# Mutating a minibinder against an Enterovirga lipocalin-like protein

The target is a lipocalin-like protein from Enterovirga.

Target sequence: MANHDLADHDLTGIWQGLYSYEGIGPHVGFTATLLETGGALYGMTHEREPWAGSSDLEASLSGLRSGQAVVFTKAYSVQDEAHPPIAYDGTVSADGTEIEGTWMLSTLHRETMSGRFLMSRPERRAVERERALAERR

Starting binder: SEEAVKEIEEGIAKLKELLKKADDEDKSDIYFLLSYAYALKEHVKDSGKPPTKQVEKFKRFLDKIKEAVS

Predicted starting complex, target first:
Amino acid sequence: MANHDLADHDLTGIWQGLYSYEGIGPHVGFTATLLETGGALYGMTHEREPWAGSSDLEASLSGLRSGQAVVFTKAYSVQDEAHPPIAYDGTVSADGTEIEGTWMLSTLHRETMSGRFLMSRPERRAVERERALAERR
Amino acid sequence: SEEAVKEIEEGIAKLKELLKKADDEDKSDIYFLLSYAYALKEHVKDSGKPPTKQVEKFKRFLDKIKEAVS
């Protein structure tokens, strides 16, 4: 498909993320490195959890992008592959700096968990401006 | 709310104990519940009010894991 439009920003890069559980206020932070190629979306996340000690908890991402819609799954490296991966369903902002949506998982014990997520990155011009300011220090 | 935080902390300690002896099938669920429990604990500390549905969910899930890892 010859899909070119300045509105379809490439998602490849480093993103700062937050997710939350339904009905629970605090967010959990993570970083994501995304690779977008040919409508496919791949990536890796890192998050720090108090129960995991000093090591970051790593997960892989795999999915698809169609226009501003993204659908991907997240699987932590420590999970048994028999467990379903966590389903993410999101929308890319018009300026390509945010991805926002929902996630859901089901457990072996017939419990479900769900919540919201936000991934963000600065605009290119904002990053360049911050670097110029930092250099004046 | 001090009592709710203590209950959540006791549940976290139990989950860490079970993690050492759980098989691979149950480890993933323990990881999910640990993450949930820490977020729930922070919520109670920040707001002073435990969210009833979420605390009940934590306790229910913990009981199921305890039975599975016996």
């Amino acid at each position: 498909m010859a899909n070119h439009d300045l509105a379809d920003h490439d998602l490849t890069g480093i993103w700062q993320g937050l997710y939350s559980y339904e009905g629970i206020g605090p967010h959990v932070g993570f970083t994501a490195t995304l690779l977008e190629t040919g409508g496919a979306l791949y990536g890796m996340t890192h998050e720090r959890e108090p129960w995991a000690g000093s090591s970051d908890l790593e997960a892989s991402l795999s999915g698809l992008r169609s226009g501003q819609a993204v659908v991907f799954t997240k699987a932590y490296s420590v999970q048994d592959e028999a467990h379903p991966p966590i389903a993410y369903d999101g929308t890319v902002s018009a300026d390509g700096t945010e991805i926002e949506g929902t996630w859901m998982l089901s457990t072996l014990h017939r419990e479900t968990m769900s919540g919201r997520f936000l991934m963000s990155r600065p605009e290119r011009r904002a990053v360049e401006r911050e670097r110029a300011l930092a250099e004046r220090r | 709310s001090e009592e709710a935080v203590k209950e959540i902390e006791e549940g976290i300690a139990k989950l860490k104990e079970l993690l050492k002896k759980a098989d691979d099938e149950d480890k993933s669920d323990i990881y999910f519940l640990l993450s949930y429990a820490y977020a729930l604990k922070e919520h109670v500390k920040d707001s002073g009010k435990p969210p009833t549905k979420q605390v009940e969910k934590f306790k229910r899930f913990l009981d199921k894991i305890k039975e599975a890892v016996s």

All structures and binding outcomes here come from a predictive model, not from measurement.

## Candidate 1

Problem: How does the starting binder, the first parent, respond to K16->E + R60->Y, in helices 1 and 3?

Solution: Computed binding drops sharply. In the parent, K16 only grazes target W51, while R60 forms a salt bridge with target E111. The model cannot place the mutant reliably. Losing that charge pair may matter, but the mutations are not tested separately.

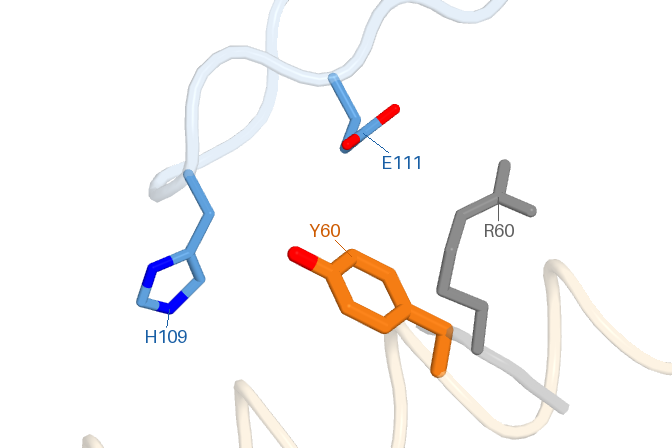
R60->Y near target H109 and E111, with the old side chain gray, the new orange and target residues blue. In every panel, a dashed line is a polar contact in that particular model; a bond that most other predictions lack is treated as absent in the text.

## Candidate 2

Problem: What does Y36->V + E42->W do in helix 2?

Solution: It brings a large predicted loss. Parent Y36 lies against target Y21, I24 and M113, and E42 against target P26. No dependable complex emerges; valine may be too short for that hydrophobic patch, or tryptophan too bulky beside the proline.

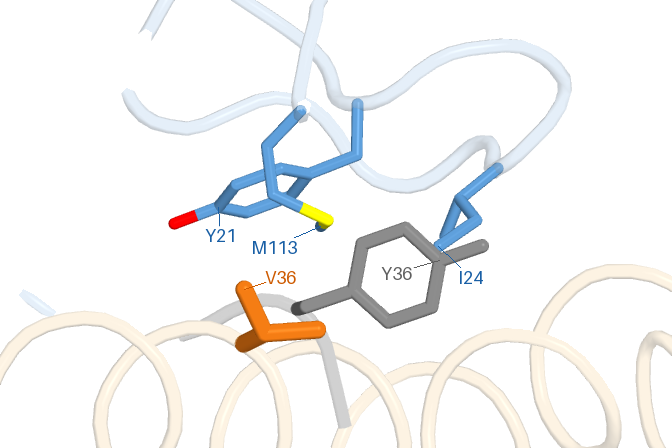
Y36->V beside target Y21, I24 and M113.

## Candidate 3

Problem: How does Y38->H, alone in helix 2, fare?

Solution: It is predicted to be very harmful. Both rings rest on target P50 and W51, though binder S35 loses its hydrogen bond to target Y21. The contacts do not readily explain so large a drop.

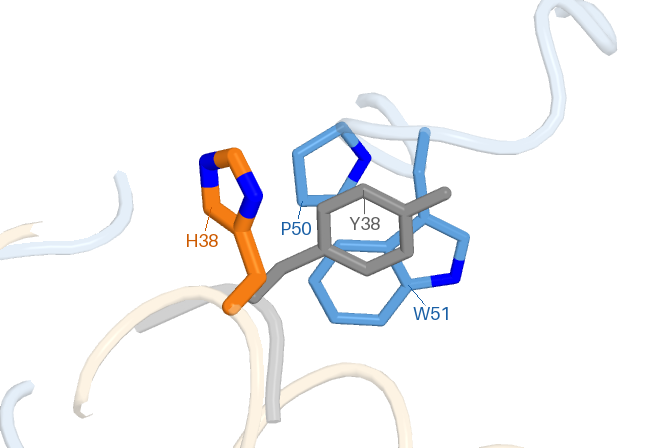
Y38->H with target P50 and W51.

## Candidate 4

Problem: What follows from E42->R + Q54->R, in helices 2 and 3?

Solution: The candidate is far less likely to bind, by the model, and its placement is uncertain. Parent E42 touches target P26, while Q54 hydrogen-bonds to the backbone of target E22 and nestles against target G23 and I24. Long, charged arginines may fit this loop poorly.

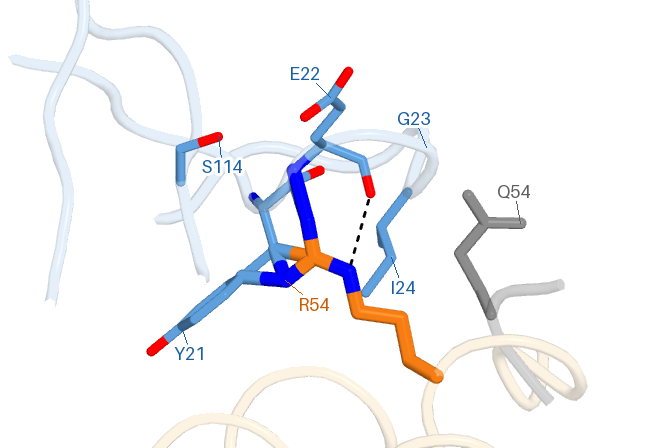
Q54->R near target E22, G23 and I24.

## Candidate 5

Problem: What is the effect of S35->Y + H43->Y in helix 2?

Solution: Computed binding falls steeply, leaving no trustworthy arrangement. Parent S35 hydrogen-bonds to target Y21; H43 contacts target I24 and P26 and hydrogen-bonds to the target's G25 backbone. Either tyrosine could crowd its site and disrupt those bonds.

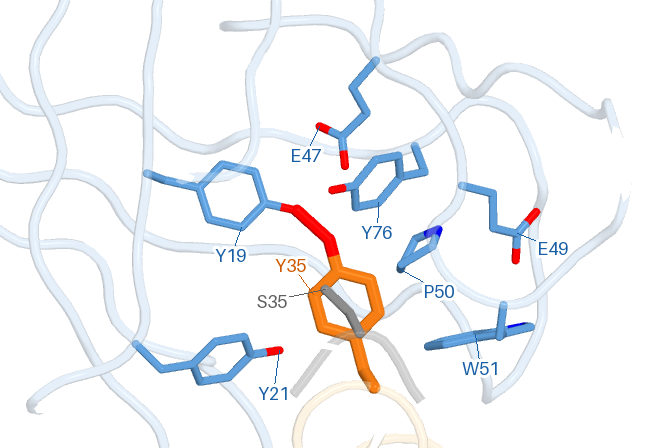
S35->Y among target Y21, P50, W51 and Y76.

## Candidate 6

Problem: How does L40->Q in helix 2 compare with the parent?

Solution: The predicted loss is large. L40 meets target I24 in the parent, whereas the mutant has no reliable placement. Polar glutamine is probably a poor partner for that hydrophobic side chain.

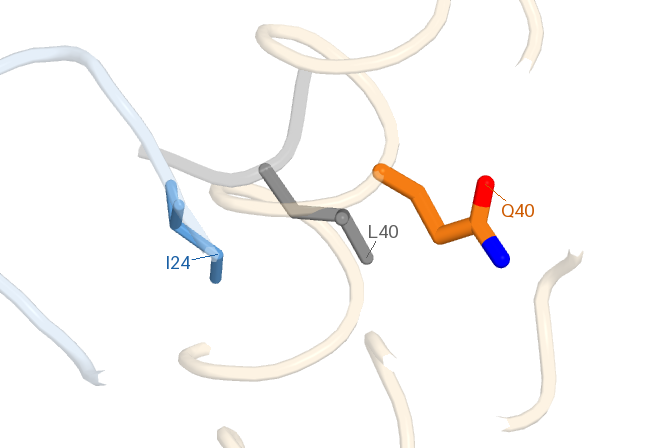
L40->Q, laid onto the parent's pose, beside target I24.

## Candidate 7

Problem: What happens with F61->L + S70->N, in helix 3 and at the binder's end?

Solution: The pair is predicted to be strongly harmful. F61 spans target T107, H109, E111 and M113, but leucine reaches only E111. Binder D26 and D29 also lose contacts with target H109. Position 70 has no stable contact before or after, so suspicion falls on L61, without proof.

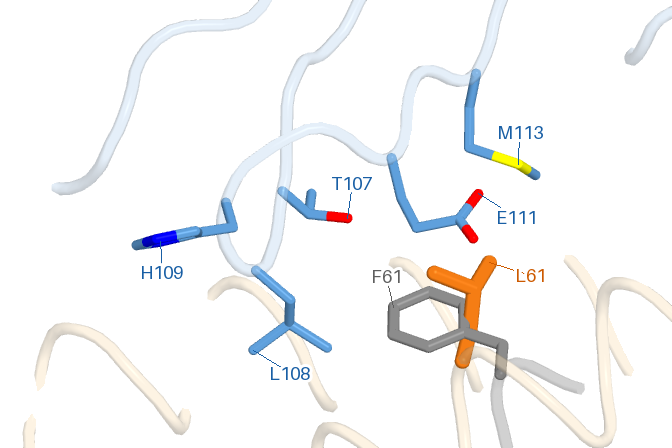
F61->L with target T107, H109, E111 and M113.

## Candidate 8

Problem: What does F32->I do in helix 2?

Solution: Computed binding goes up, and this candidate becomes the parent. Phenylalanine touches target Y76, Q79, I86, L105 and M113; isoleucine keeps L105 and M113 and trades the rest for H83, P84 and T107. Binder S28 gains a hydrogen bond to the target's H83 backbone, and S35 one to target W51, although D29 loses its bond to target H83. The smaller, branched side chain may let the helix settle better while remaining hydrophobic.

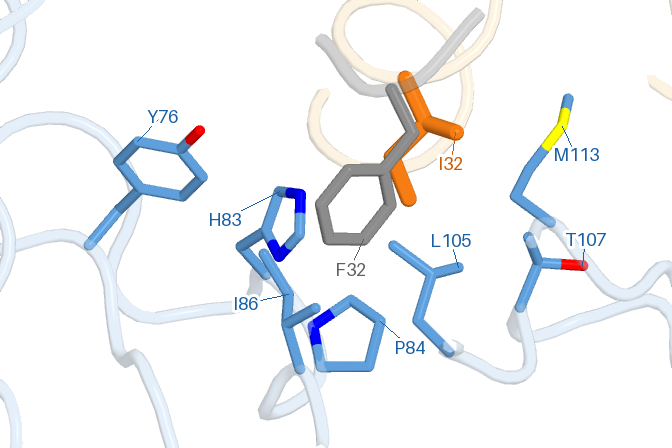
F32->I among target H83, P84, L105, T107 and M113.

## Candidate 9

Problem: How does the I32 parent respond to Y36->W + K64->A, in helices 2 and 3?

Solution: It becomes much less likely to bind, by the model, with no credible complex. Y36 covers target Y21, I24 and M113, while K64 touches target H109 and forms a salt bridge with target E111. An oversized ring, the missing charge, or both could be responsible.

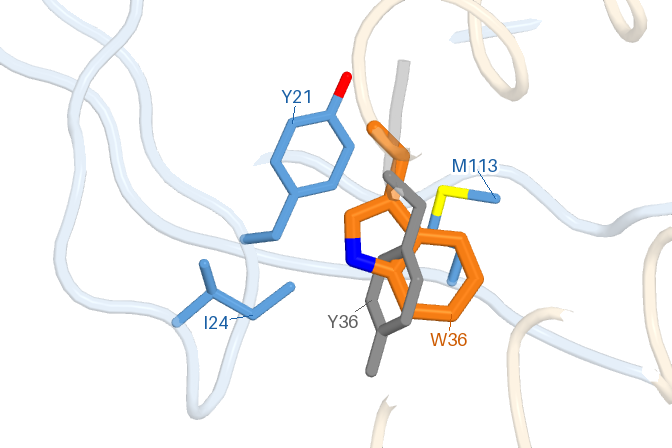
Y36->W beside target Y21, I24 and M113.

## Candidate 10

Problem: What comes of Y31->K + Y38->H in helix 2?

Solution: The pair is predicted to be helpful, and both mutations join I32 in the parent. Position 31 still leans on target W51, and position 38 on target P50 and W51. Binder L19 now reaches that tryptophan too, while S35 loses its hydrogen bond to it. Lysine might suit the nearby acidic target residues E49 and D80, though no salt bridge appears. Since Y38->H alone gives a large predicted loss in the starting binder, its effect seems to depend on its neighbours.

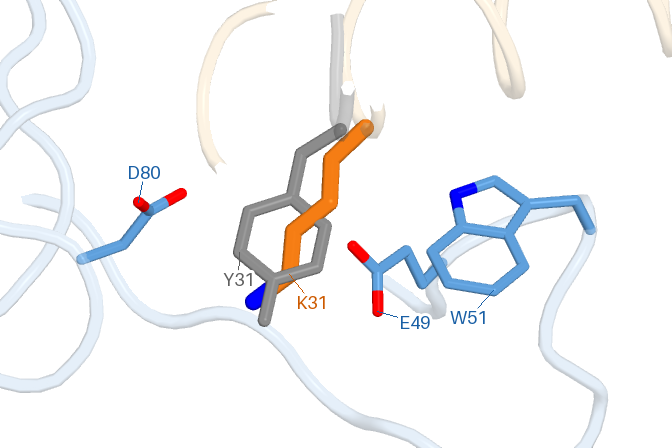
Y31->K near target E49, W51 and D80.

## Candidate 11

Problem: What does lengthening an acid in helix 2, D29->E, change?

Solution: It is predicted to be harmless, and the parent stays. Both acids touch target H109 and hydrogen-bond to the target's L108 backbone. Glutamate adds packing against target T107 and L108, but it and binder D26 lose hydrogen bonds to target H109. These changes may cancel.

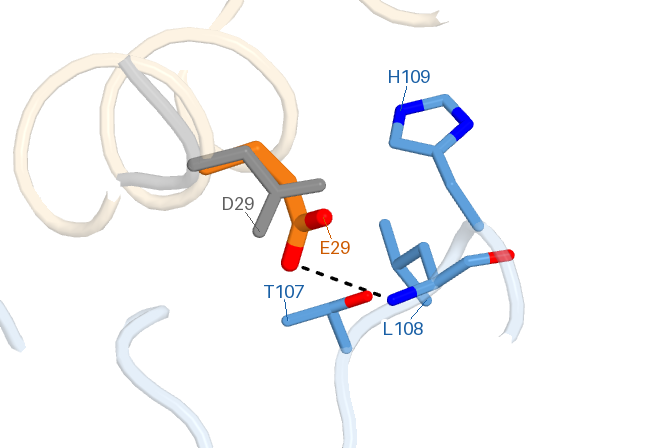
D29->E with target T107, L108 and H109.

## Candidate 12

Problem: How does H43->R in helix 2 fare?

Solution: Computed binding goes down. Arginine still contacts target I24 and P26, but the backbone hydrogen bond moves from target G25 to G23, and binder Q54 loses its bond to target E22. Histidine's compact shape appears to match this loop better.

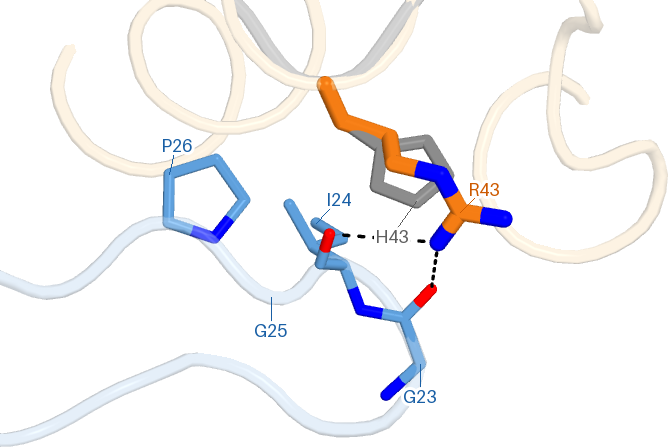
H43->R along target G23, I24, G25 and P26.

## Candidate 13

Problem: What is the result of Y36->F + K57->M, in helices 2 and 3?

Solution: Computed binding holds about level, and neither mutation is kept. Phenylalanine preserves the contacts with target Y21, I24 and M113, suggesting that the hydroxyl is dispensable. Methionine retains target M113 but gives up lysine's salt bridge to target E111 and hydrogen bond to the target's T112 backbone.

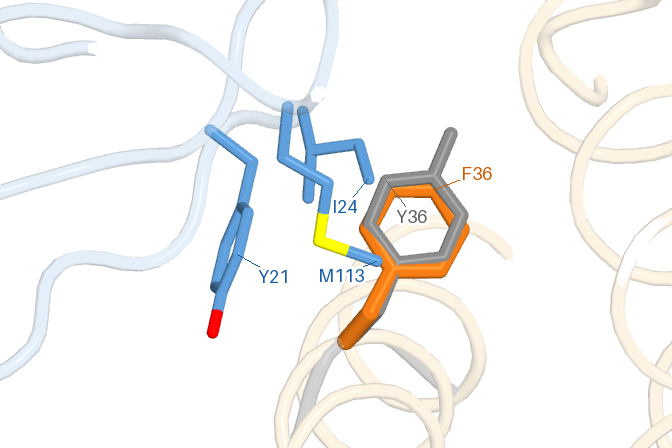
Y36->F beside target Y21, I24 and M113.

## Candidate 14

Problem: What does H38->Y + A39->L do in helix 2?

Solution: There is no clear predicted gain or loss, so the parent remains. Tyrosine, like histidine, sits on target P50 and W51. Leucine extends alanine's contact with target Y21 to target V28 and P50, so there seems to be room here, without evident reward for filling it.

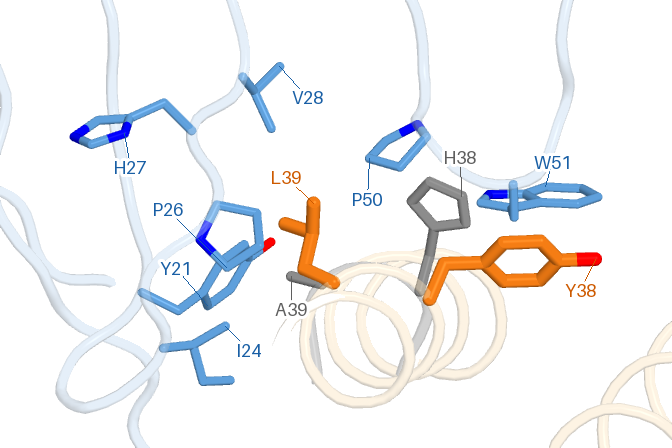
H38->Y + A39->L near target Y21, V28, P50 and W51.

## Candidate 15

Problem: How does K31->L + R60->T, in helices 2 and 3, compare with the parent?

Solution: It is less likely to bind, by the model. Leucine keeps lysine's contact with target W51, but binder L19 loses its own. Threonine scarcely reaches target E111, arginine's salt-bridge partner. Each mutation removes a positive charge near target acids, so either may contribute.

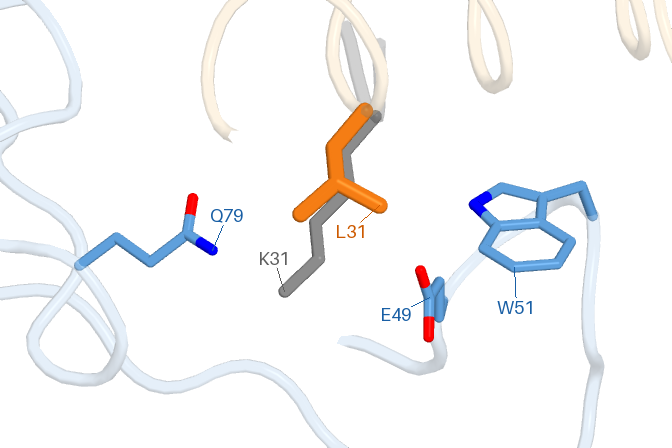
K31->L near target E49, W51 and Q79.

## Candidate 16

Problem: What is the effect of F61->M in helix 3?

Solution: The mutation is predicted to be harmless but is not adopted. Methionine holds target E111 and M113 while releasing T107 and H109, and binder K57 loses its salt bridge. A ring therefore seems optional. Methionine may reach farther than the leucine of candidate 7, although that candidate has a different parent and a second mutation.

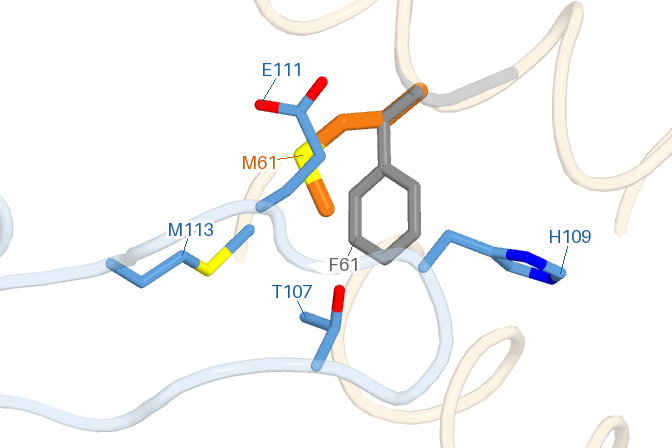
F61->M with target T107, H109, E111 and M113.

## Candidate 17

Problem: What follows from S28->T + K31->M in helix 2?

Solution: Computed binding barely moves, and the parent stands. S28 touches target A82 and hydrogen-bonds to the target's H83 backbone; threonine instead bonds to target D80 and rests on H83. Position 31 shifts from target W51 to V78, while binder I32 loses target H83 and P84. The new contacts apparently offset the lost ones.

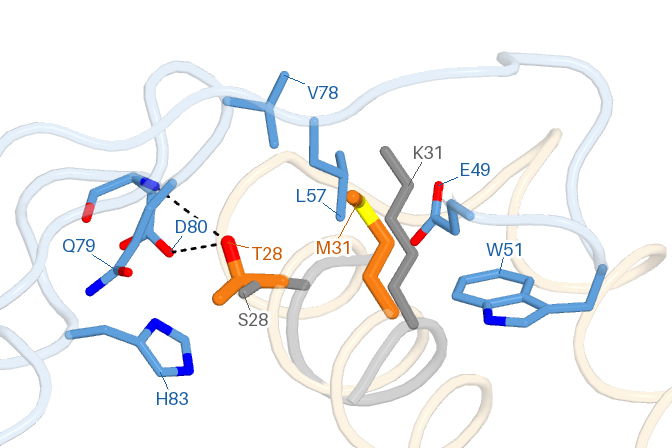
S28->T + K31->M among target W51, V78, D80 and H83.

## Candidate 18

Problem: What happens with K31->L + A68->Y, in helices 2 and 3?

Solution: The result is a predicted loss. Position 31 stays on target W51. Tyrosine presses against target H109, which alanine only brushes, but binder D26 and D29 lose contacts with that histidine, and S28 loses its bond to target H83. Tyrosine may disturb this loop, though K31->L, shared with candidate 15, is also suspect.

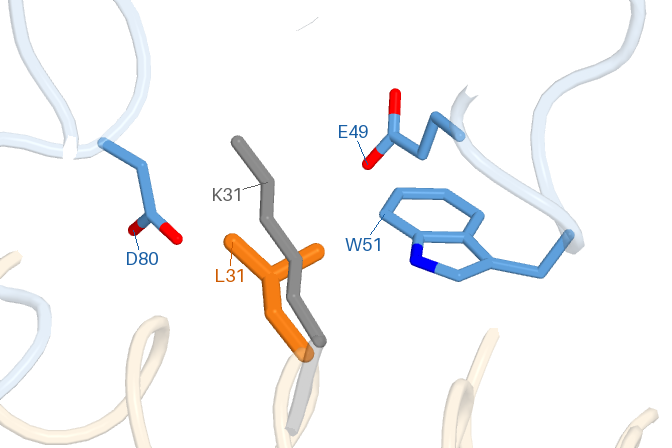
K31->L near target E49, W51 and D80.

## What the target wants

The best design overall is candidate 10, carrying Y31->K + F32->I + Y38->H.

Final sequence: SEEAVKEIEEGIAKLKELLKKADDEDKSDIKILLSYAHALKEHVKDSGKPPTKQVEKFKRFLDKIKEAVS

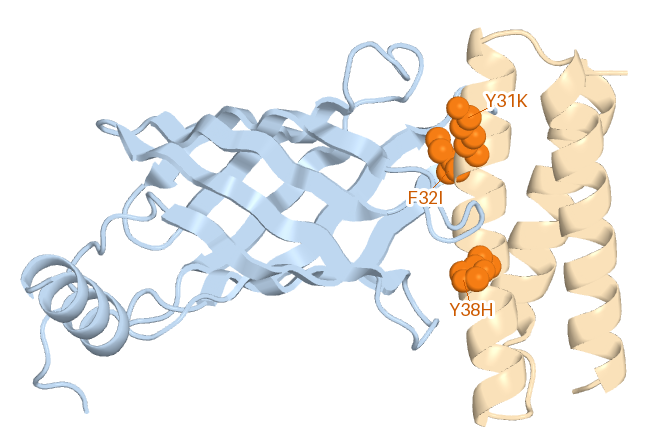
The final complex, with the target pale blue, the binder pale orange and mutated side chains as orange spheres.

The predictions favor a hydrophobic face on binder helix 2: isoleucine over phenylalanine at 32, tyrosine or phenylalanine at 36 against target Y21, I24 and M113, and leucine at 40 against target I24. Around target W51, they favor binder K31 together with H38, though tyrosine also serves at 38.

At the edges, they favor polar side chains that fit the target's loops: binder H43 and Q54 along target E22 to P26, and binder D26 and D29 near target H109. On helix 3, phenylalanine or methionine suits position 61, with positive R60 and K64 facing target E111. The evidence for those charges comes only from paired mutations, and the charge of binder K57 appears expendable.

The model disfavors glutamine at binder position 40, arginine at 43, and Y38->H alone in the starting binder. Paired mutations also cast doubt on valine or tryptophan at 36, leucine at 31 or 61, and bulkier residues at 35, 42, 54 or 68. Added contacts alone do not ensure a predicted gain.